The target is a plasmid stabilization protein from Candidatus Nomurabacteria.

Target sequence: MDKNEKLLRKLSKEDRDRIILAVALIHSNDFQMLDFKKLSGVKDLYRVRVGKFRIKFRTHTTYNEIIEIVRRNDNTY

Starting nanobody, numbered sequentially like the target: EVKLVESGGGLVQPGGSLRLSCAASGSIFSSPVMGWYRQTPGKQRDLVADITVNGRTKYGDSVKGRFTISRDNTKNTVYLQMNSLKPEDTAVYYCYGRGVFGRRYWGQGTQVTVSS

Predicted structure:
């Protein structure tokens, strides 16, 4: 089980469901409902804020790649 | 590791119906996206339909109105109801899924043949 799946297993059902929904919207290129921003300095790299979490993803021509999911802290926005 | 197992294919007459099922095993989480592609010999795989964990659907133009995709998140299973089948629907139908981290998973395929 990789590091990101291990994180998801430890979350409450509510937090996990929010993250899975956000990921589904990312995979569908449905960004209108997401709090997302392009990250400067790297081509095609974005982050989405979901409650106390942040999801980093990269766009590709035919799909999107989830890079990491981390808890937000006060210093990282 | 996630494995996708399709069932429900077969031979049917034009105008008939089939219901495909695909269950994902090896994951304890609902897949964010599940769906179906189909392929005829010599052609690329074409999207038939997909569905997100929250129920948003997309359909290929040639099947819209005739096919209905649905899912059961508790069983991590996706279904394709195929009505008003035509000879041009003849293809190998592949279940696919997207994991949380973007990995695409494909089933082995199930043959659907629409012929008199």
């Amino acid at each position: 089980m990789d590091k990101n799946e291990k994180l998801l297993r430890k979350l409450s059902k509510e937090d996990r469901d929010r993250i899975i929904l956000a990921v589904a919207l990312i995979h569908s290129n449905d960004f209108q409902m997401l709090d997302f921003k392009k990250l400067s300095g790297v081509k095609d790299l974005y982050r989405v804020r979901v409650g106390k979490f942040r999801i980093k993803f990269r766009t590709h021509t035919t799909y999107n790649e989830i890079i990491e999911i981390v808890r937000r802290n006060d210093n990282t926005y | 590791e996630v494995k996708l197992v399709e069932s429900g294919g077969g031979l049917v007459q034009p105008g008939g119906s089939l219901r495909l099922s695909c269950a994902a095993s090896g994951s304890i989480f609902s897949s964010p996206v599940m769906g179906w592609y189909r392929q005829t010999p010599g052609k690329q795989r074409d999207l038939v339909a997909d569905i997100t964990v929250n129920g948003r659907t997309k359909y290929g133009d040639s099947v819209k109105g005739r096919f209905t995709i649905s899912r059961d998140n508790t069983k991590n299973t996706v279904y394709l109801q195929m009505n008003s089948l035509k000879p041009e629907d003849t293809a190998v139908y592949y279940c696919y899924g997207r994991g949380v981290f973007g990995r695409r998973y494909w089933g082995q395929g199930t043959q659907v043949t629409v012929s008199s």

All structures and effects on binding here are computed, and none has been confirmed by experiment.

Does T52K, in the binder's CDR2, cost any predicted binding? The parent, meaning the best design so far, is the starting nanobody, which has no reliable pose and so no known partner for Thr52. No, binding holds about level in the model. The mutant also lacks a dependable pose, and the parent stays.

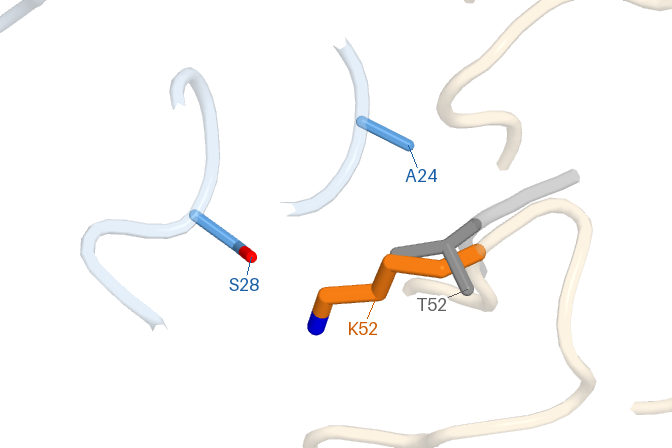
T52K near target Ala24 and Ser28, with the old side chain gray, the new one orange and target residues blue. Dashes in these pictures mark polar contacts in a single prediction; the description keeps to bonds found in a majority of the models.

Do F29S in CDR1 and K58N in CDR2, neither with established contacts, tighten or loosen the modelled complex? Neither; it is about unchanged. Ser29 hydrogen-bonds to target Arg16 and Asn58 finds no consistent partner. The pair is not kept.

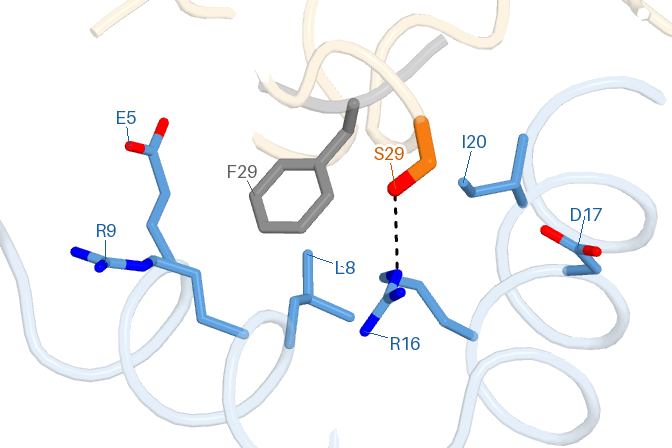
F29S with target Leu8, Arg16 and Ile20.

With P32Y in CDR1 and K58R in CDR2 of this still unplaced parent, would the complex be more or less stable? Less stable, the model predicts. The mutant has no trustworthy pose either, so contacts cannot explain the loss.

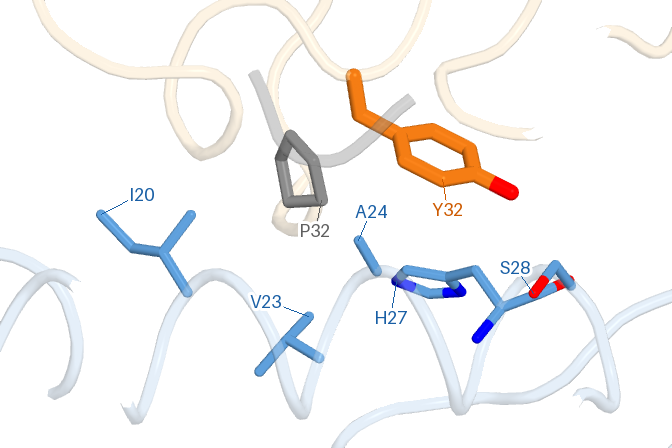
P32Y with target Ile20, Val23, Ala24 and His27.

Is S30G, at a CDR1 position with no known partner, likely to strengthen binding? No, it is predicted to be about neutral. Removing the serine side chain leaves the pose unresolved, and the parent stays.

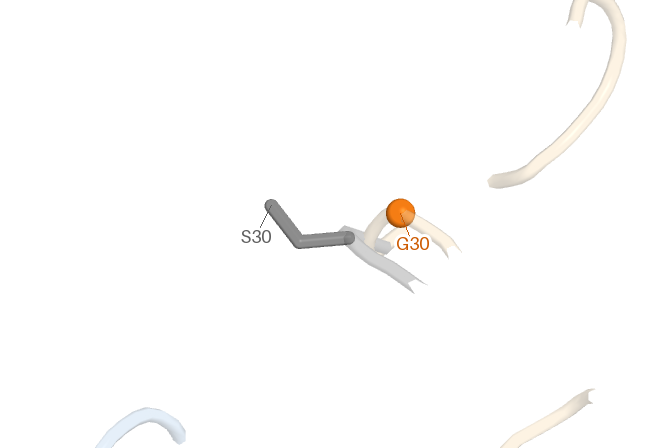
S30G, with no target residue near enough to draw.

Should we worry about R103G, which removes a CDR3 arginine whose contacts are unknown? No, it should enhance predicted binding, and this mutant becomes the parent. The binder now has a defined pose, although Gly103 makes no lasting contact. The benefit may be indirect, through a more flexible loop or one less positive charge near a target rich in lysine and arginine.

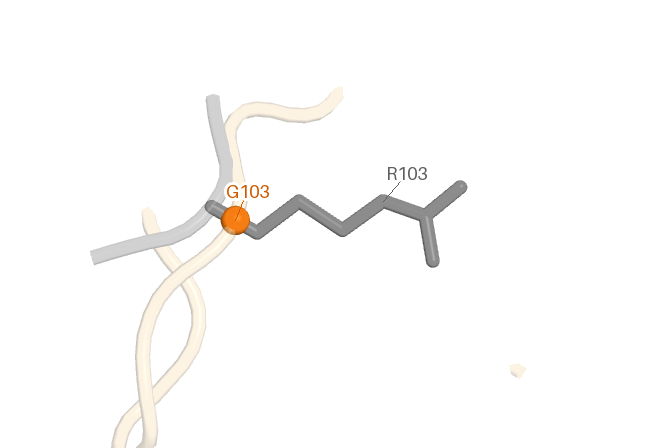
R103G, with no target residue within drawing range.

Do G26R and P32L, both in CDR1, cost any binding? Gly26 has no regular partner, while Pro32 rests against Val23, Ala24 and His27 on a target helix. Yes, a great deal of predicted binding is lost, along with the pose. Leucine may fit that helix less well than the compact proline, but the arginine could also be responsible.

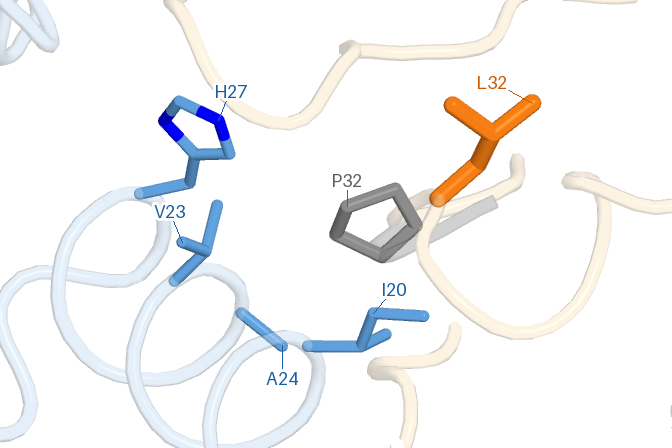
P32L overlaid on the parent's pose, with target Ile20, Val23, Ala24 and His27.

In the model, does F101K tighten or loosen the complex? Phe101, in CDR3, lies against target Asn4, Glu5, Leu8 and Ile69. It loosens the complex greatly, and no reliable pose remains. A flexible, charged lysine is probably a poor substitute for a ring beside leucine and isoleucine.

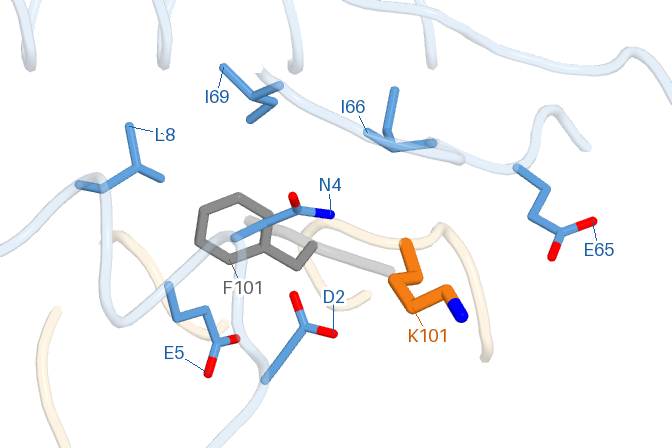
F101K with target Asn4, Glu5, Leu8 and Ile69.

Would F29L make the complex more or less stable? The binder's Phe29 touches target Glu5, Leu8, Arg16 and Ile20. About equally stable, by prediction, so the parent stays. Leu29 keeps Leu8 and Arg16, while binder Pro32 trades target His27 for Ile20 and CDR3 picks up target Asn64 and Ile66. A smaller hydrophobic side chain seems sufficient here.

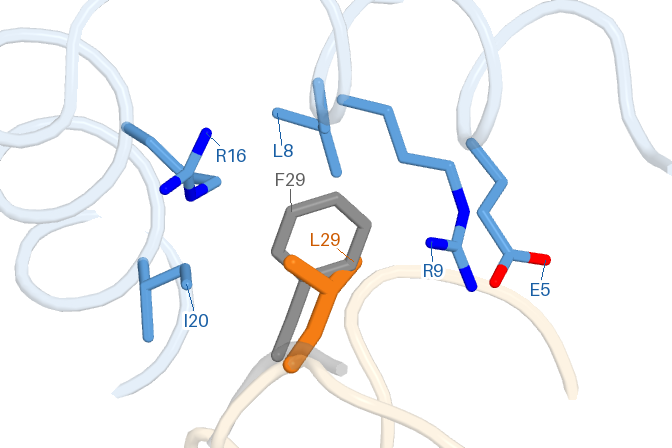
F29L with target Glu5, Leu8, Arg16 and Ile20.

Is F101Y likely to strengthen binding? It adds a hydroxyl to the binder ring that meets target Asn4, Glu5, Leu8 and Ile69. No, predicted binding weakens, though less than with lysine. The pose becomes uncertain, perhaps because the hydroxyl needs room or a hydrogen-bond partner that the site does not offer.

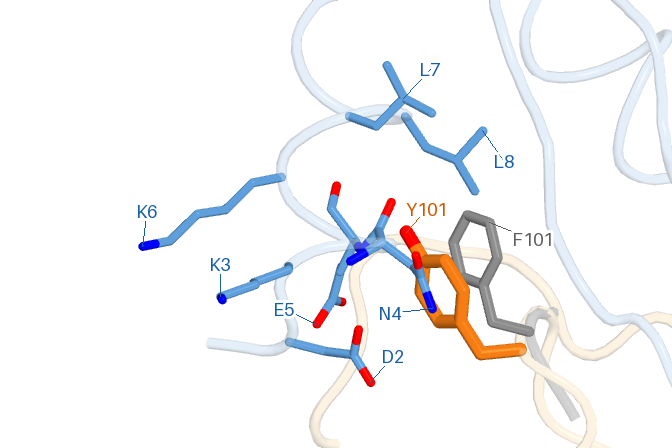
F101Y superimposed on the parent's pose, with target Asn4, Glu5, Leu7 and Leu8.

Is R104P, replacing a CDR3 arginine with no steady partner, cause for concern? No, predicted binding improves, and this mutant is the new parent. Pro104 has no steady partner either, but packing shifts elsewhere: binder Pro32 gains target Ile20, and binder Val33 and Thr52 gain target Ala24, while some CDR1 and CDR3 contacts lapse. Proline may stiffen the loop in a useful shape, or shedding the charge may help.

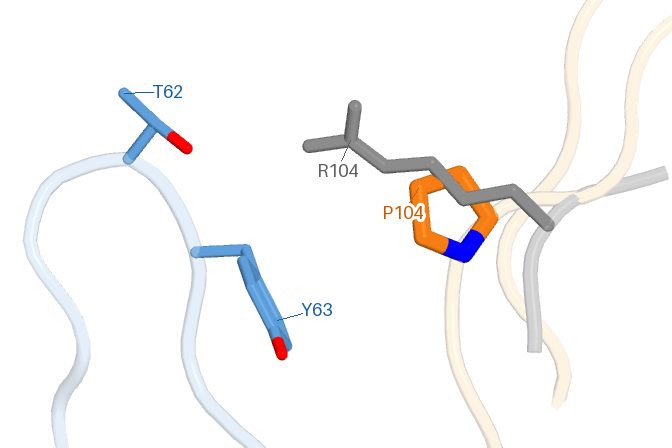
R104P with target Thr62 and Tyr63.

Do T52K in CDR2 and G99K in CDR3 cost any binding? Thr52 touches target Ala24, and the backbone of Gly99 hydrogen-bonds to target His27. No, the model shows a gain, and both are carried forward. Lys52 stretches along target Ala24, Leu25 and Ser28, hydrogen-bonds to Ser28 and forms a salt bridge with Asp30. Lys99 keeps the backbone bond, and binder Asp50 and Arg98 gain hydrogen bonds to target Ser28 and His27, respectively. Lysine's long stem and charged tip seem to suit a helix with an acidic loop just beyond it. Still, T52K alone was neutral in the starting design, so neither replacement can take sole credit.

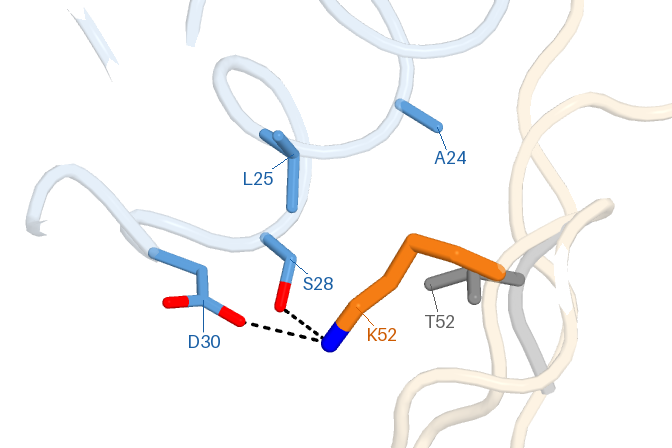
T52K with target Ala24, Leu25, Ser28 and Asp30.

Does V53I tighten or loosen the modelled complex? Val53, in CDR2, only grazes target Ile20. It tightens the complex, and the mutant becomes the parent. Ile53 packs against Ile20, its extra carbon probably closing a small hydrophobic gap. In CDR3, Lys99 and Val100 also gain contact with target Asn4, and Val100 shifts from target Leu8 to Leu7.

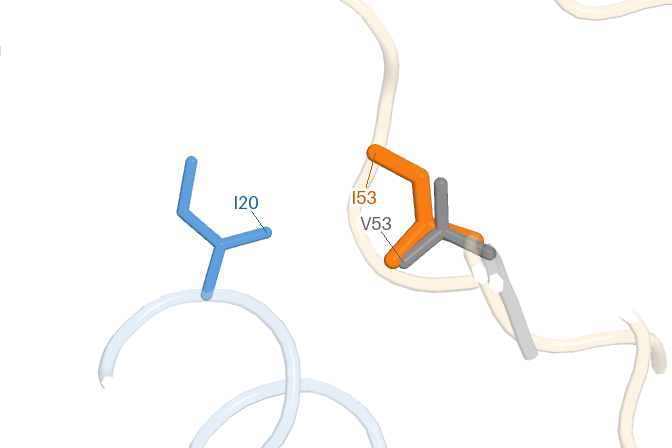
V53I with target Ile20.

With P32I and R98L, would the complex be more or less stable? Binder Pro32 sits on target Ile20, Val23 and Ala24. Arg98, in CDR3, lies against target His27 and hydrogen-bonds both to it and to the backbone of target Asn64. Far less stable, the model predicts. Ile32 keeps the proline's contacts and adds His27, while Leu98 still touches His27 but cannot make the arginine's hydrogen bonds. Losing those is a plausible cause, though the two replacements are not separated here.

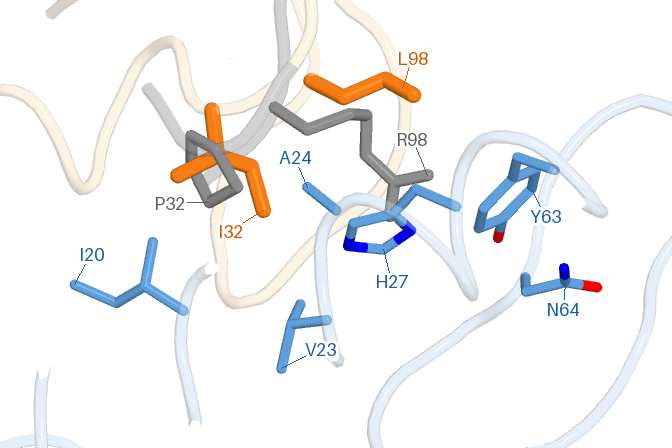
P32I and R98L with target Ile20, Val23, Ala24, His27 and Asn64.

Is F101K likely to strengthen binding in the present parent? Binder Phe101 now nestles among target Lys3, Asn4, Leu7, Ile66 and Ile69, with a backbone hydrogen bond to Asn4. No, predicted binding falls sharply. Lys101 only brushes target Asp2, Asn4, Ile66 and Ile67, and its neighbors Lys99 and Val100 lose their hold on Asn4. The ring appears to anchor this stretch of CDR3 between a target helix and strand.

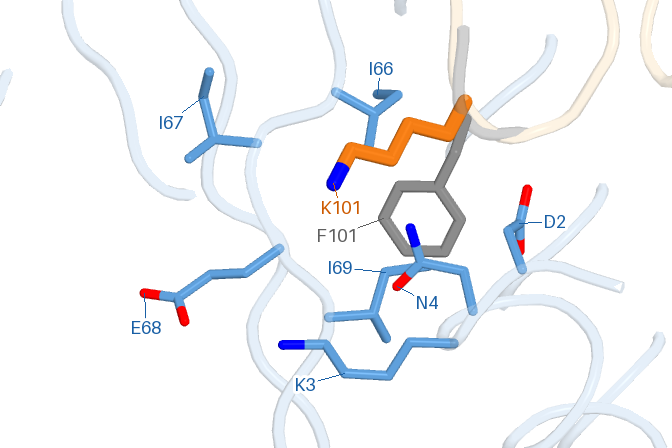
F101K with target Asp2, Asn4, Ile66 and Ile69.

Should we worry about R98G, which removes the binder side chain linking target His27 and Asn64? Yes, binding is predicted to worsen greatly. Gly98 scarcely reaches His27, and Lys99 and Val100 again let go of target Asn4. This single replacement shows that the position matters, probably through the arginine's hydrogen bonds and its support of the loop.

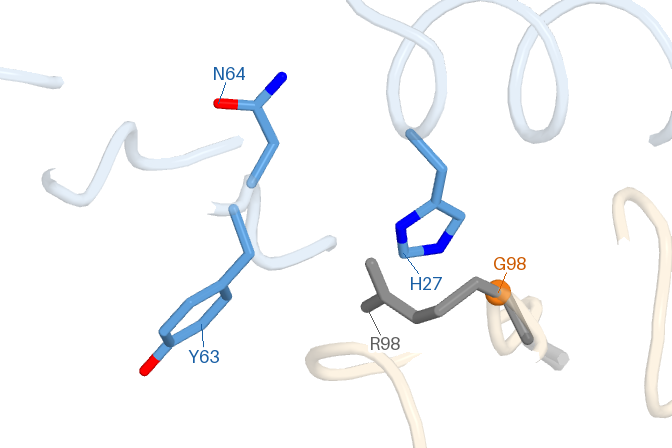
R98G with target His27, Tyr63 and Asn64.

Do K58Q and F101G cost any binding? Binder Lys58 hydrogen-bonds to the backbone of target Ser28, and Phe101 fills the site around target Leu7, Ile66 and Ile69. Yes, the predicted loss is large. Gln58 preserves the bond, whereas Gly101 merely skims target Asp2, and binder Asp50 and Lys52 lose their hydrogen bonds to Ser28. The missing ring is the likelier cause, given the earlier single replacements at 101, though K58Q may contribute.

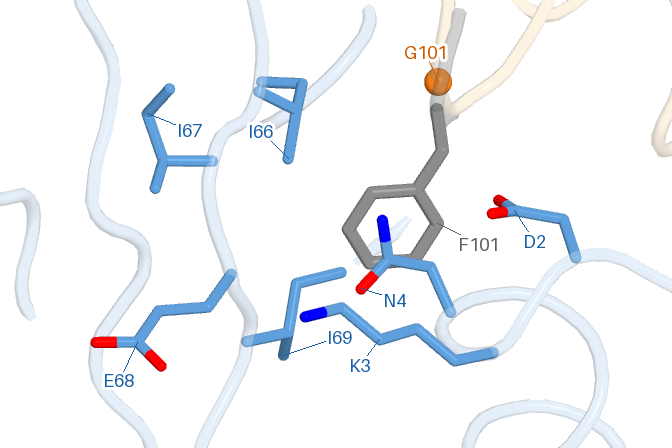
F101G with target Asp2, Asn4, Ile66 and Ile69.

Do P32G and R98K tighten or loosen the modelled complex? Binder Pro32 covers target Ile20, Val23 and Ala24, and Arg98 bonds to target His27 and Asn64. They loosen it greatly. Gly32 keeps only a faint touch on Ala24, and Lys98 rests on His27 without either hydrogen bond. Positive charge alone apparently does not reproduce the bonds of arginine's branched tip, but lost proline packing could also explain the drop.

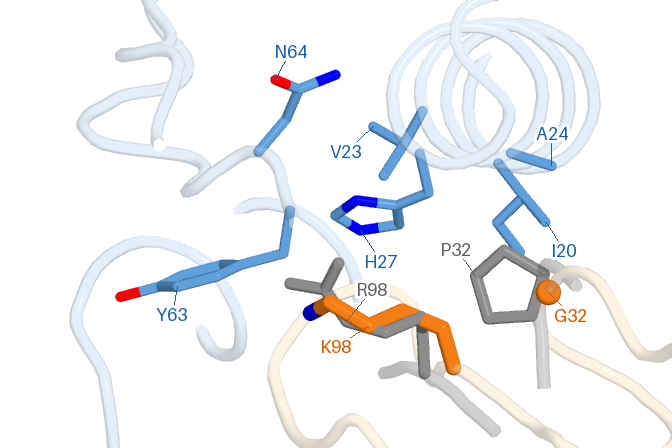
P32G and R98K with target Ile20, Val23, Ala24, His27 and Asn64.

With V100G and F101S, would the complex be more or less stable? Binder Val100 packs against target Leu7 and Val23 and makes backbone hydrogen bonds to Asn4 and His27, while Phe101 occupies the adjoining site by target Ile66 and Ile69. Far less stable, by prediction, with no dependable pose left. Stripping both hydrophobic side chains probably leaves the loop without its anchor, though the share due to Val100 is unknown.

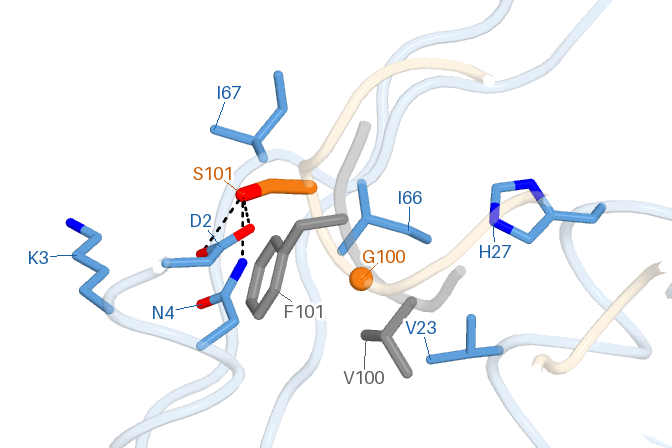
V100G and F101S with target Asn4, Val23, His27 and Ile66.

The best design overall carries T52K, V53I, G99K, R103G and R104P. It is predicted to bind far better than the start, with a confidently modelled interface.

Its sequence is: EVKLVESGGGLVQPGGSLRLSCAASGSIFSSPVMGWYRQTPGKQRDLVADIKINGRTKYGDSVKGRFTISRDNTKNTVYLQMNSLKPEDTAVYYCYGRKVFGGPYWGQGTQVTVSS

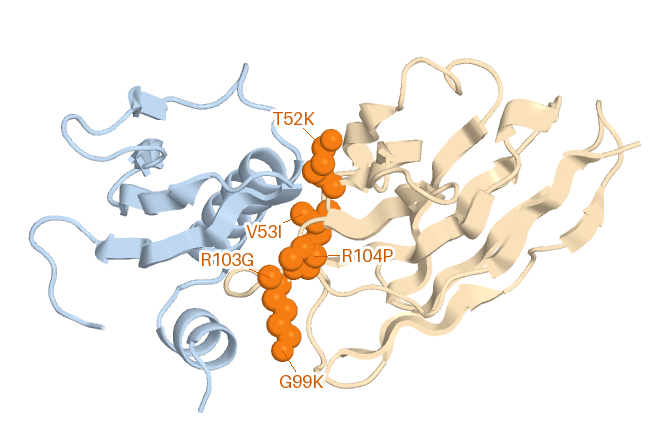
The whole final complex, with the target pale blue, the binder pale orange and the side chains that differ from the start as orange spheres.

The predictions favor a binder that grips two neighboring surfaces. At target Asn4, Leu7, Ile66 and Ile69, they favor phenylalanine at binder position 101, with Val100 beside it adding packing and backbone hydrogen bonds. Along the target helix from Ile20 to Ser28, they favor close hydrophobic contact from binder Pro32 and Ile53, and arginine at 98 to link target His27 with the Asn64 backbone. Binder position 29 accepts phenylalanine or leucine.

Around the edges, the favored design puts positive charge opposite target acids: binder Lys52 and Arg56 pair with Asp30, and Lys99 with Asp2. The two lysines entered together, so their separate worth is uncertain. At binder positions 103 and 104, glycine and proline are preferred to arginine, with Pro104 ultimately resting on target Tyr63.

The predictions argue against polar, charged or tiny side chains at binder position 101, even tyrosine, and against giving up Arg98. Pro32 is also best kept, though it was only ever replaced alongside another residue.